Fitting a minibinder to an archaeal lipoyl-binding domain

The surface our binder covers is a stretch of beta strands and loops, where hydrophobic and aromatic side chains lie among charged ones. It belongs to a lipoyl-binding domain-containing protein from a Candidatus Bathyarchaeota archaeon.

Here is the target: MVWLASGEFIKYLYMPKVEIKSLKPKSKMTVLAWLKDEGEIFVRLEPILYVKTDVGVVEVKAPQTGVLQKKLVDEGAAITVGQPLAIFTEPGERVRFYGG

And here is the starting binder, a helical protein of 93 residues: SEEELRIFESALREALESFSGIDPERFLESFFDDLERSGDREELSEALREGGLEAEAIIRKAIREFAKRNPDVLSLSAARELADAVIEILRSQ

This is the structural model for those sequences.
Amino acid sequence: MVWLASGEFIKYLYMPKVEIKSLKPKSKMTVLAWLKDEGEIFVRLEPILYVKTDVGVVEVKAPQTGVLQKKLVDEGAAITVGQPLAIFTEPGERVRFYGG
Amino acid sequence: SEEELRIFESALREALESFSGIDPERFLESFFDDLERSGDREELSEALREGGLEAEAIIRKAIREFAKRNPDVLSLSAARELADAVIEILRSQ
């Protein structure tokens, strides 16, 4: 088993584009709620977190089936379009971090 | 408001009737006591008044946080199922 070589199986969940015609240029977006914890499996299109914006709440959905490996932002955090929000892998992939 | 919270409570009670091993009235007491202690009652009340995805988001958050604080009462997978059921009931009204 080659965990570090499998590191390229890591995928990012990004903040999706929000309809610009309804947003001010420097609109505030904040993480409203996480619906998954690290280690949980999710399926494609399942809501992973909610983001509050100036035009309402945006549901951030899973782009594919995977396992949540790490949350990169906390609830209440300010975020921007395209920002990485989480790291995930396909089911059955192993991610291990060695100390030092 | 109290009216939105009573509607939510009714939906939660109805959803709980399909869960074996859970006494709905005992659960409701524990849930609302937990909500008061966490200081999240107003957030839920406000979200319920807004409706739509804001209500759904905060309902899911509240039930999930309750399960995290009370794992012997409600597992996280059961919390998701319960939230789904509550939201379906609220949408049907």

Every structure and effect we discuss comes from computation, with nothing measured at the bench.

At the start, the binder's fourth helix makes the main contacts. Its L53, A57, I58 and R60 lie against the target's V57, Y50, L32 and L35, while its E54, K61 and R64 form salt bridges. We compare each mutant with the incumbent, the best design so far, and changes always refer to binder residues.

After E56→Q, I58→V and K68→A, predicted affinity stands far below the incumbent's. The mutant cannot be placed reliably on the target. Binder E56 has no lasting contact and K68 only grazes target D37, but I58 rests on target L32, so shortening it may cost hydrophobic contact.

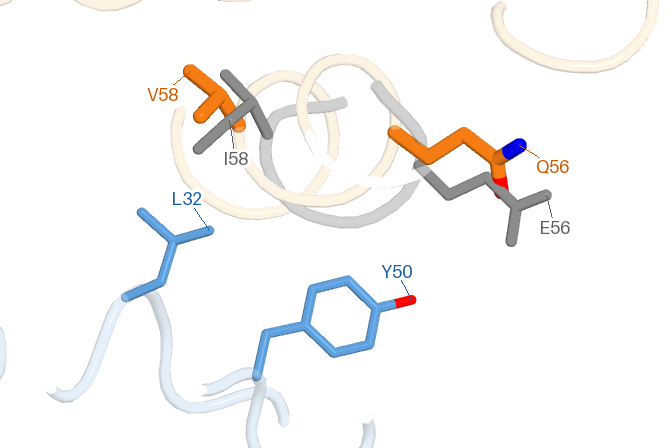
I58→V and E56→Q with target L32 and Y50; in close-ups, old side chains are gray, new ones orange and target residues blue. In every panel, a dashed line is a polar contact in that particular model; a bond that most other predictions lack is treated as absent in the text.

For A57→G with K61→H, the prediction is sharply affinity-reducing. No dependable complex emerges. Glycine removes the methyl group that meets target L32 and Y50, and histidine, shorter than lysine and mostly neutral, is unlikely to keep the salt bridge to target E75.

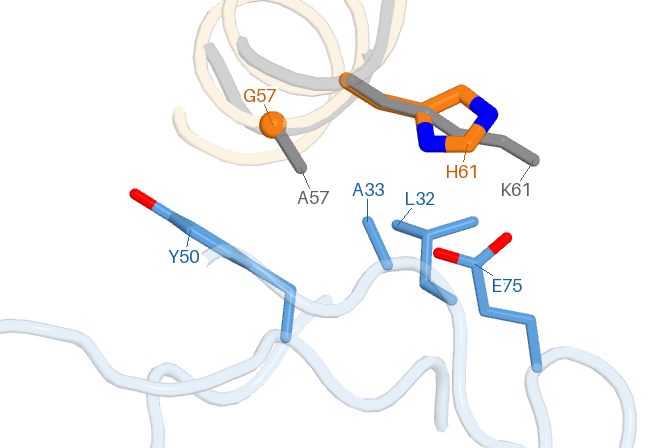
K61→H and A57→G, overlaid on the earlier pose, with target L32, A33, Y50 and E75.

With L53→A and R64→Y, the binding outlook is likely very negative, and the pose becomes uncertain. Alanine has less reach toward target V57. Binder R64 hydrogen-bonds to the backbone of target L35 and pairs with target D37 and E40, a job an uncharged ring would struggle to do.

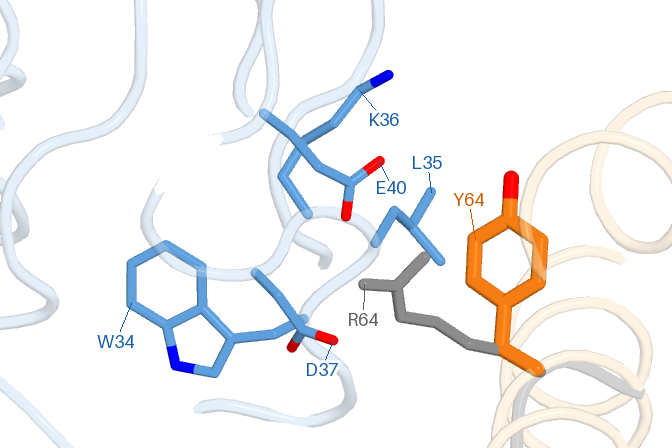
R64→Y, overlaid on the earlier pose, with target L35, D37 and E40.

In silico, the mutant with A57→Y, R60→N and L76→N falls far behind the incumbent in affinity and finds no clear placement. A large ring may not fit where alanine meets target L32 and Y50, and asparagine lacks arginine's long stem for leaning on target L35. Binder L76 only brushes target E40.

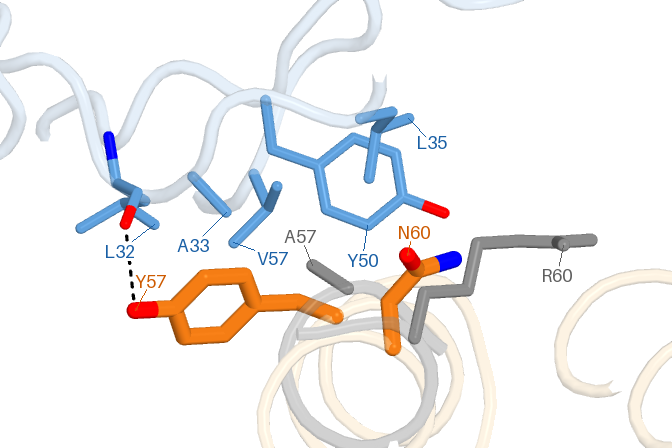
A57→Y and R60→N with target L32, L35 and Y50.

Carrying L53→F and L76→M, the modelled complex appears much less stable than the incumbent's, with no trustworthy pose. Both changes stay hydrophobic, so shape may be the issue: a rigid ring might sit poorly where leucine meets target V57. The peripheral methionine could also contribute.

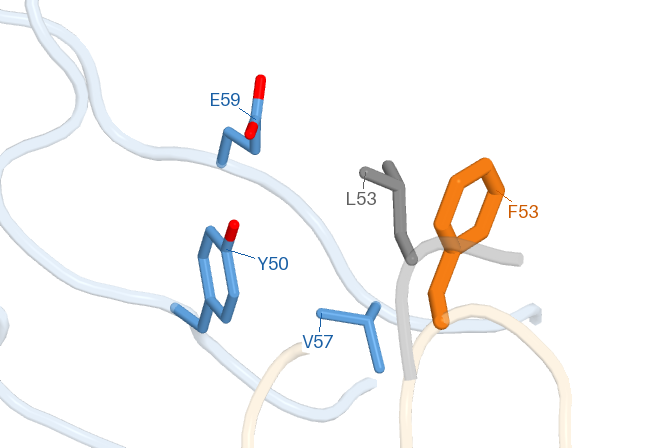
L53→F with target Y50, V57 and E59.

The predicted outcome of E54→Q, I58→V and R80→I is a large loss of engagement, leaving the binding mode unresolved. Glutamine gives up the charge that pairs with target K52, and valine again trims the side chain on target L32. Binder R80, on the fifth helix, only skims target E46.

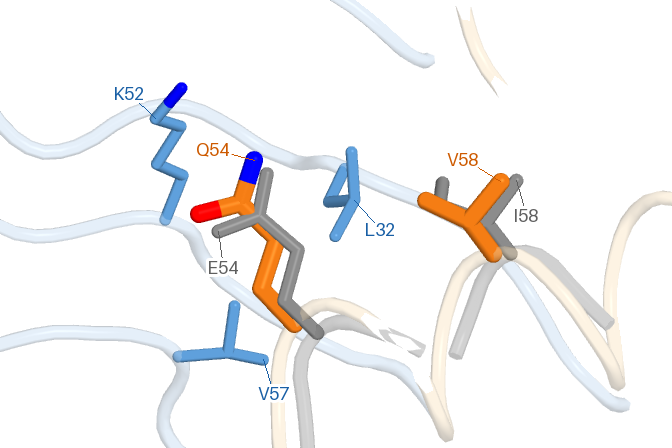
E54→Q and I58→V with target L32, K52 and V57.

After A57→T, R64→S and L76→I, computed affinity sits well below the incumbent's, and no convincing complex forms. Threonine brings a branched, polar group up against target L32 and Y50, while serine cannot replace arginine's salt bridges to target D37 and E40. The change at 76 is at the fringe.

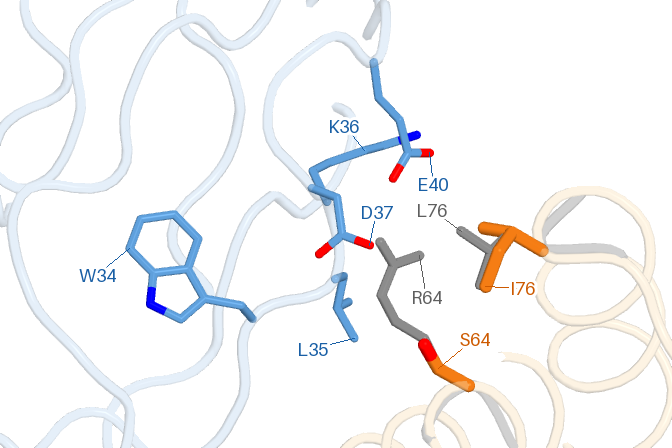
R64→S and L76→I, overlaid on the earlier pose, with target L35, D37 and E40.

For A57→G, R60→H and K61→H, the prediction is affinity-enhancing, and all three are carried forward. The binder shifts its pose. Its H60 touches target Y50 as well as L35, and its H61 trades the lysine's salt bridge for contact with target L32 and a hydrogen bond to that residue's backbone. Binder G57 makes only light contact. Binder R64 now pairs with target E75, and R80 takes over at target L35 and E40.

Remember that A57→G and K61→H together fared badly. Adding R60→H is the only difference, so it is decisive in this combination, perhaps because its compact ring lets the helix settle in a new way.

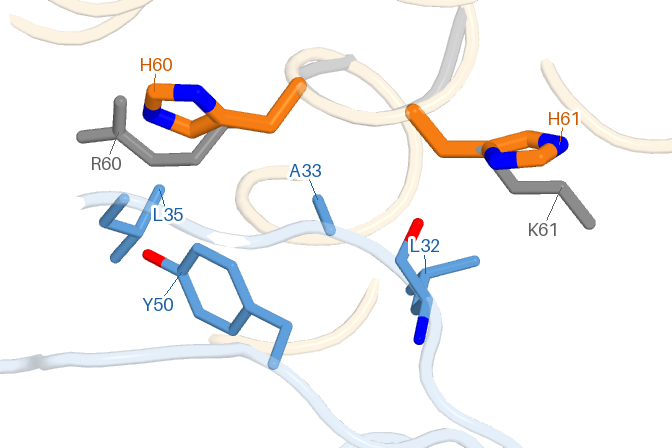
K61→H and R60→H, with the old binder overlaid on the new pose, beside target L32, L35 and Y50.

With L53→I, H61→R and R80→N, the binding outlook is likely much poorer, and the placement is lost. Isoleucine reshapes the contact with target E59, and arginine may not reproduce histidine's fit at target L32. Asparagine lacks the length and charge with which binder R80 holds the backbone of target L35 and the carboxylate of target E40.

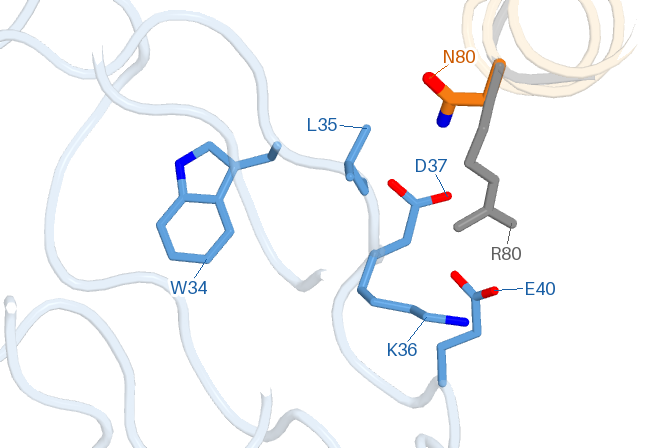
R80→N, overlaid on the earlier pose, with target L35, K36 and E40.

In silico, E43→Q with H61→M brings a steep decline in affinity and no reliable pose. Binder E43, on the third helix, loses the charge that pairs with target K52. Methionine could still touch target L32, but its side chain cannot donate a hydrogen bond to that backbone.

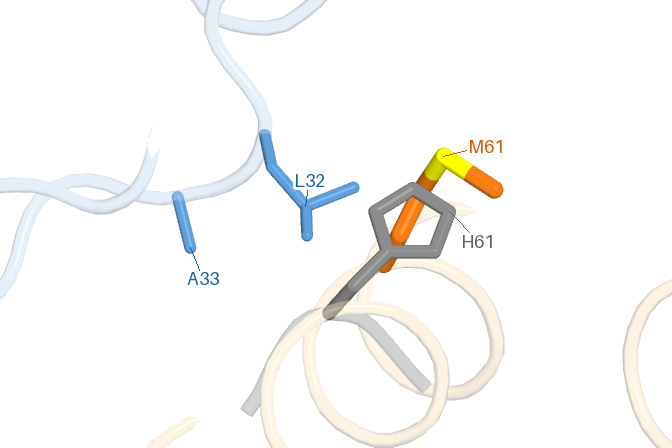
H61→M with target L32 and A33.

Carrying L53→F, R64→A and R80→K, the complex is predicted to be far less stable, and its geometry is uncertain. Phenylalanine adds bulk beside target E59, and alanine removes the salt bridge to target E75. Lysine keeps its charge for target E40 but lacks arginine's broad hydrogen-bonding head.

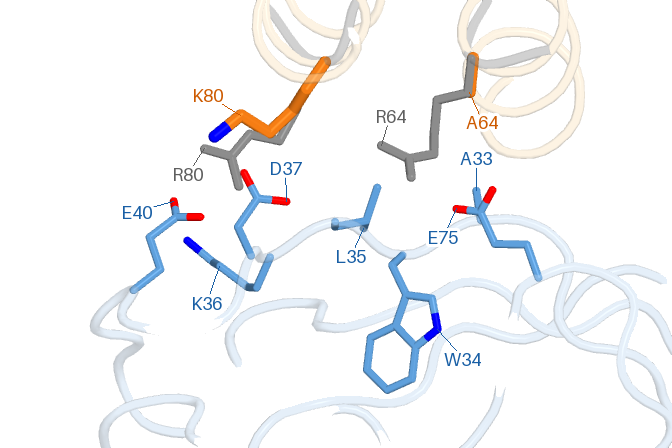
R80→K and R64→A, overlaid on the earlier pose, with target L35, E40 and E75.

The computed outcome of L53→P, I58→Q and H60→R is a heavy loss of engagement, without a credible complex. Proline can disturb a helix, glutamine offers a polar amide to the hydrophobic target L32, and arginine undoes the histidine contact with target L35 and Y50. Any of these could be responsible.

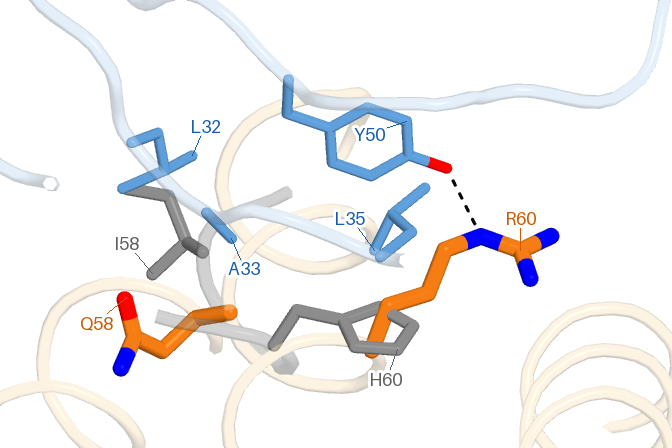
H60→R and I58→Q with target L32, L35 and Y50.

After E43→R, E54→N and R64→Y, expected affinity is far below the incumbent's, and the binder has no settled position. Arginine at 43 would put a positive charge near target K52. Asparagine may disturb the hydrogen bond from binder E54 to the backbone of target V57, and tyrosine cannot form the salt bridge to target E75.

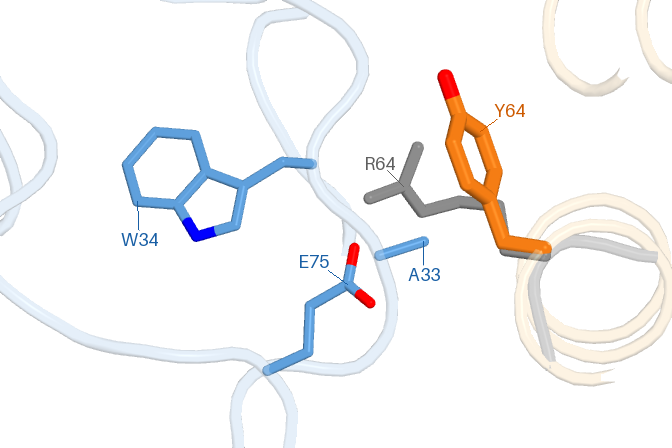
R64→Y, overlaid on the earlier pose, with target A33, W34 and E75.

For E56→R with S92→A, the prediction is affinity-enhancing, so this becomes the incumbent. Binder E56 hydrogen-bonds to target Y50 but sits close to the similarly charged target E59. Arginine only grazes both, so any benefit here probably comes from relieving repulsion. Position 92 has no lasting target contact either way, though we cannot exclude its effect.

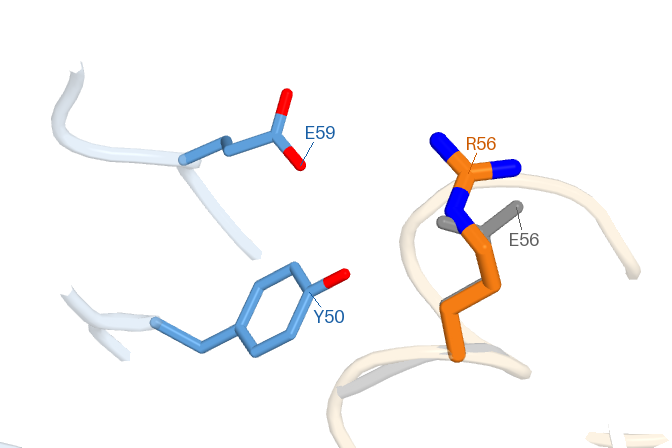
E56→R with target Y50 and E59.

With L53→F and H60→F, the binding outlook is likely strongly negative, and no firm pose is found. Both original side chains touch target Y50, so the larger rings may crowd it. Phenylalanine also lacks histidine's polar nitrogens, so being aromatic may not be enough at 60.

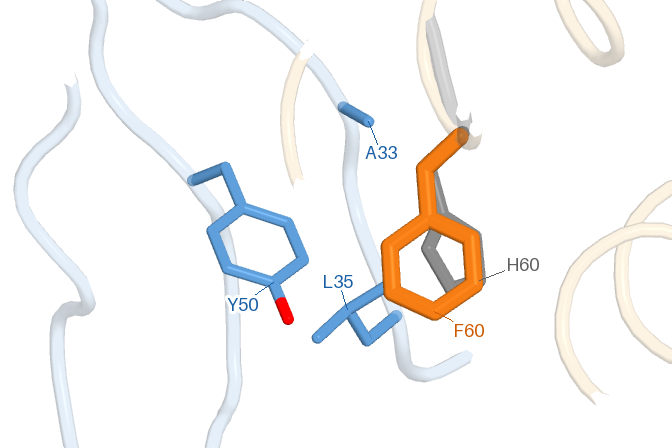
H60→F, overlaid on the earlier pose, with target L35 and Y50.

In silico, I58→W with V86→T improves affinity over the incumbent, and both changes stay. Tryptophan keeps the contact with target L32 and extends to target K52, whose long side chain suits an aromatic face. Binder R64 gains a hydrogen bond to the backbone of target W34, while binder E54 loses a salt bridge to target K52. Position 86 makes no steady contact, so tryptophan is the likelier cause, though it is not tested alone.

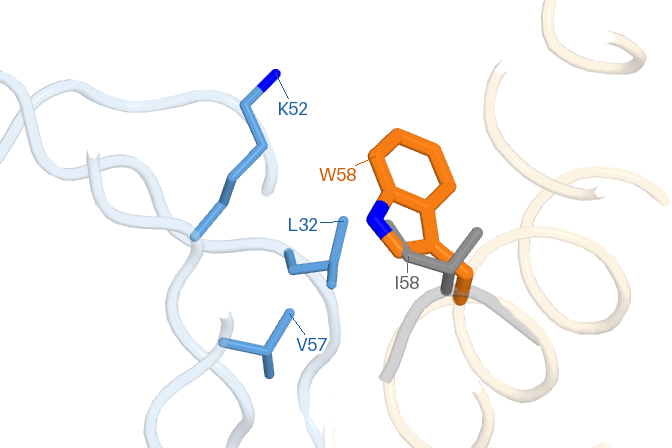
I58→W with target L32, K52 and V57.

Carrying D33→E, D40→E and L53→V, the modelled complex appears more stable than the incumbent's, and we keep all three. Where leucine leans on target E59, valine meets target Y50 and V57, more natural partners for a hydrophobic group. Binder R56 also gains a salt bridge to target E59, perhaps because there is now room. Binder positions 33 and 40 form no lasting contacts, so the structure does not reveal their share.

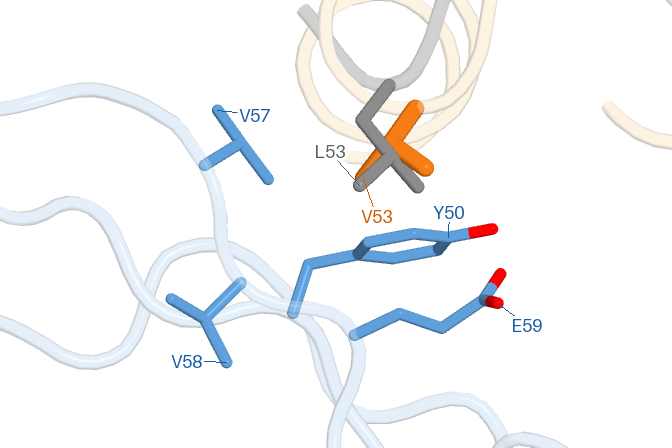
L53→V with target Y50, V57 and E59.

The predicted outcome of V53→P with G57→A is a large loss of engagement, although a pose is retained. Proline touches target E59 instead of Y50 and V57, and alanine now presses on those two. Binder R56 loses contact with target Y50, and binder E54 with target G56. Binder E43 gains a salt bridge to target K52, evidently too little to compensate. The added methyl may hold the helix off, or proline may distort it.

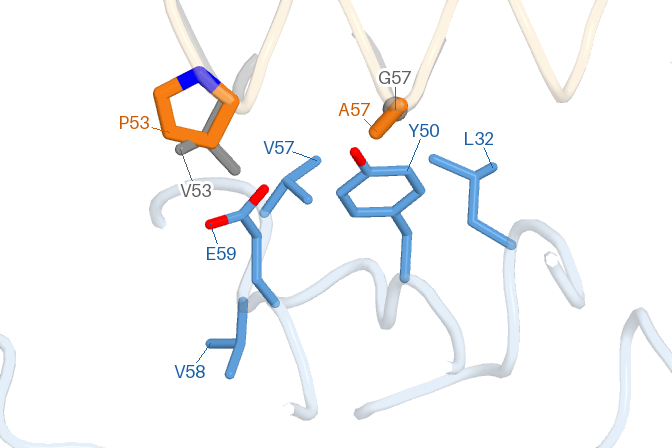
V53→P and G57→A with target Y50, V57 and E59.

The best design overall is therefore the one made by adding D33→E, D40→E and L53→V. Its interface is confidently modelled, and it is predicted to bind far better than the start.

Here is its sequence: SEEELRIFESALREALESFSGIDPERFLESFFEDLERSGEREELSEALREGGVEARGWIHHAIREFAKRNPDVLSLSAARELADATIEILRAQ

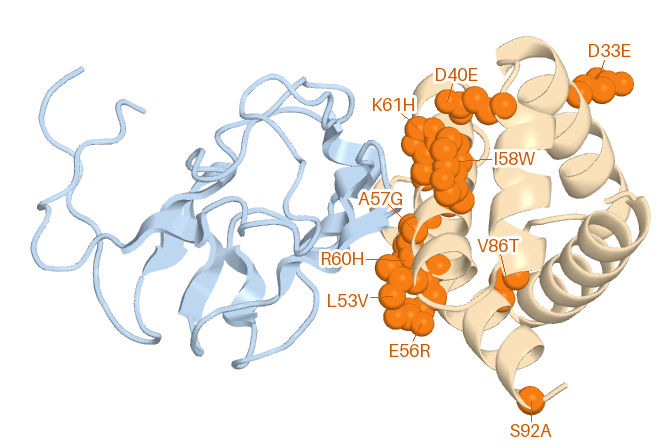
The final complex, with the target pale blue, the binder pale orange and side chains that differ from the start as orange spheres.

So what does this target want? The predictions favor close coverage of its L32, L35, Y50 and V57 by the binder's fourth helix. That means a compact valine at binder position 53, glycine at 57 and a broad tryptophan at 58. Histidine at 60 spans target L35 and Y50, and histidine at 61 bonds to the backbone of target L32.

Around that core, they favor binder E54 at the backbone of target V57, and positive side chains facing the target's acids: binder R56 at E59, R64 and K68 at E75, and R80 at E40.

They argue against phenylalanine or proline at 53, bulk at 57, a smaller or polar residue at 58, replacing either histidine, and giving up arginine at 64 or 80. Every mutant combines changes, so these preferences are inferences, and a change that fares badly in one combination can be part of a gain in another.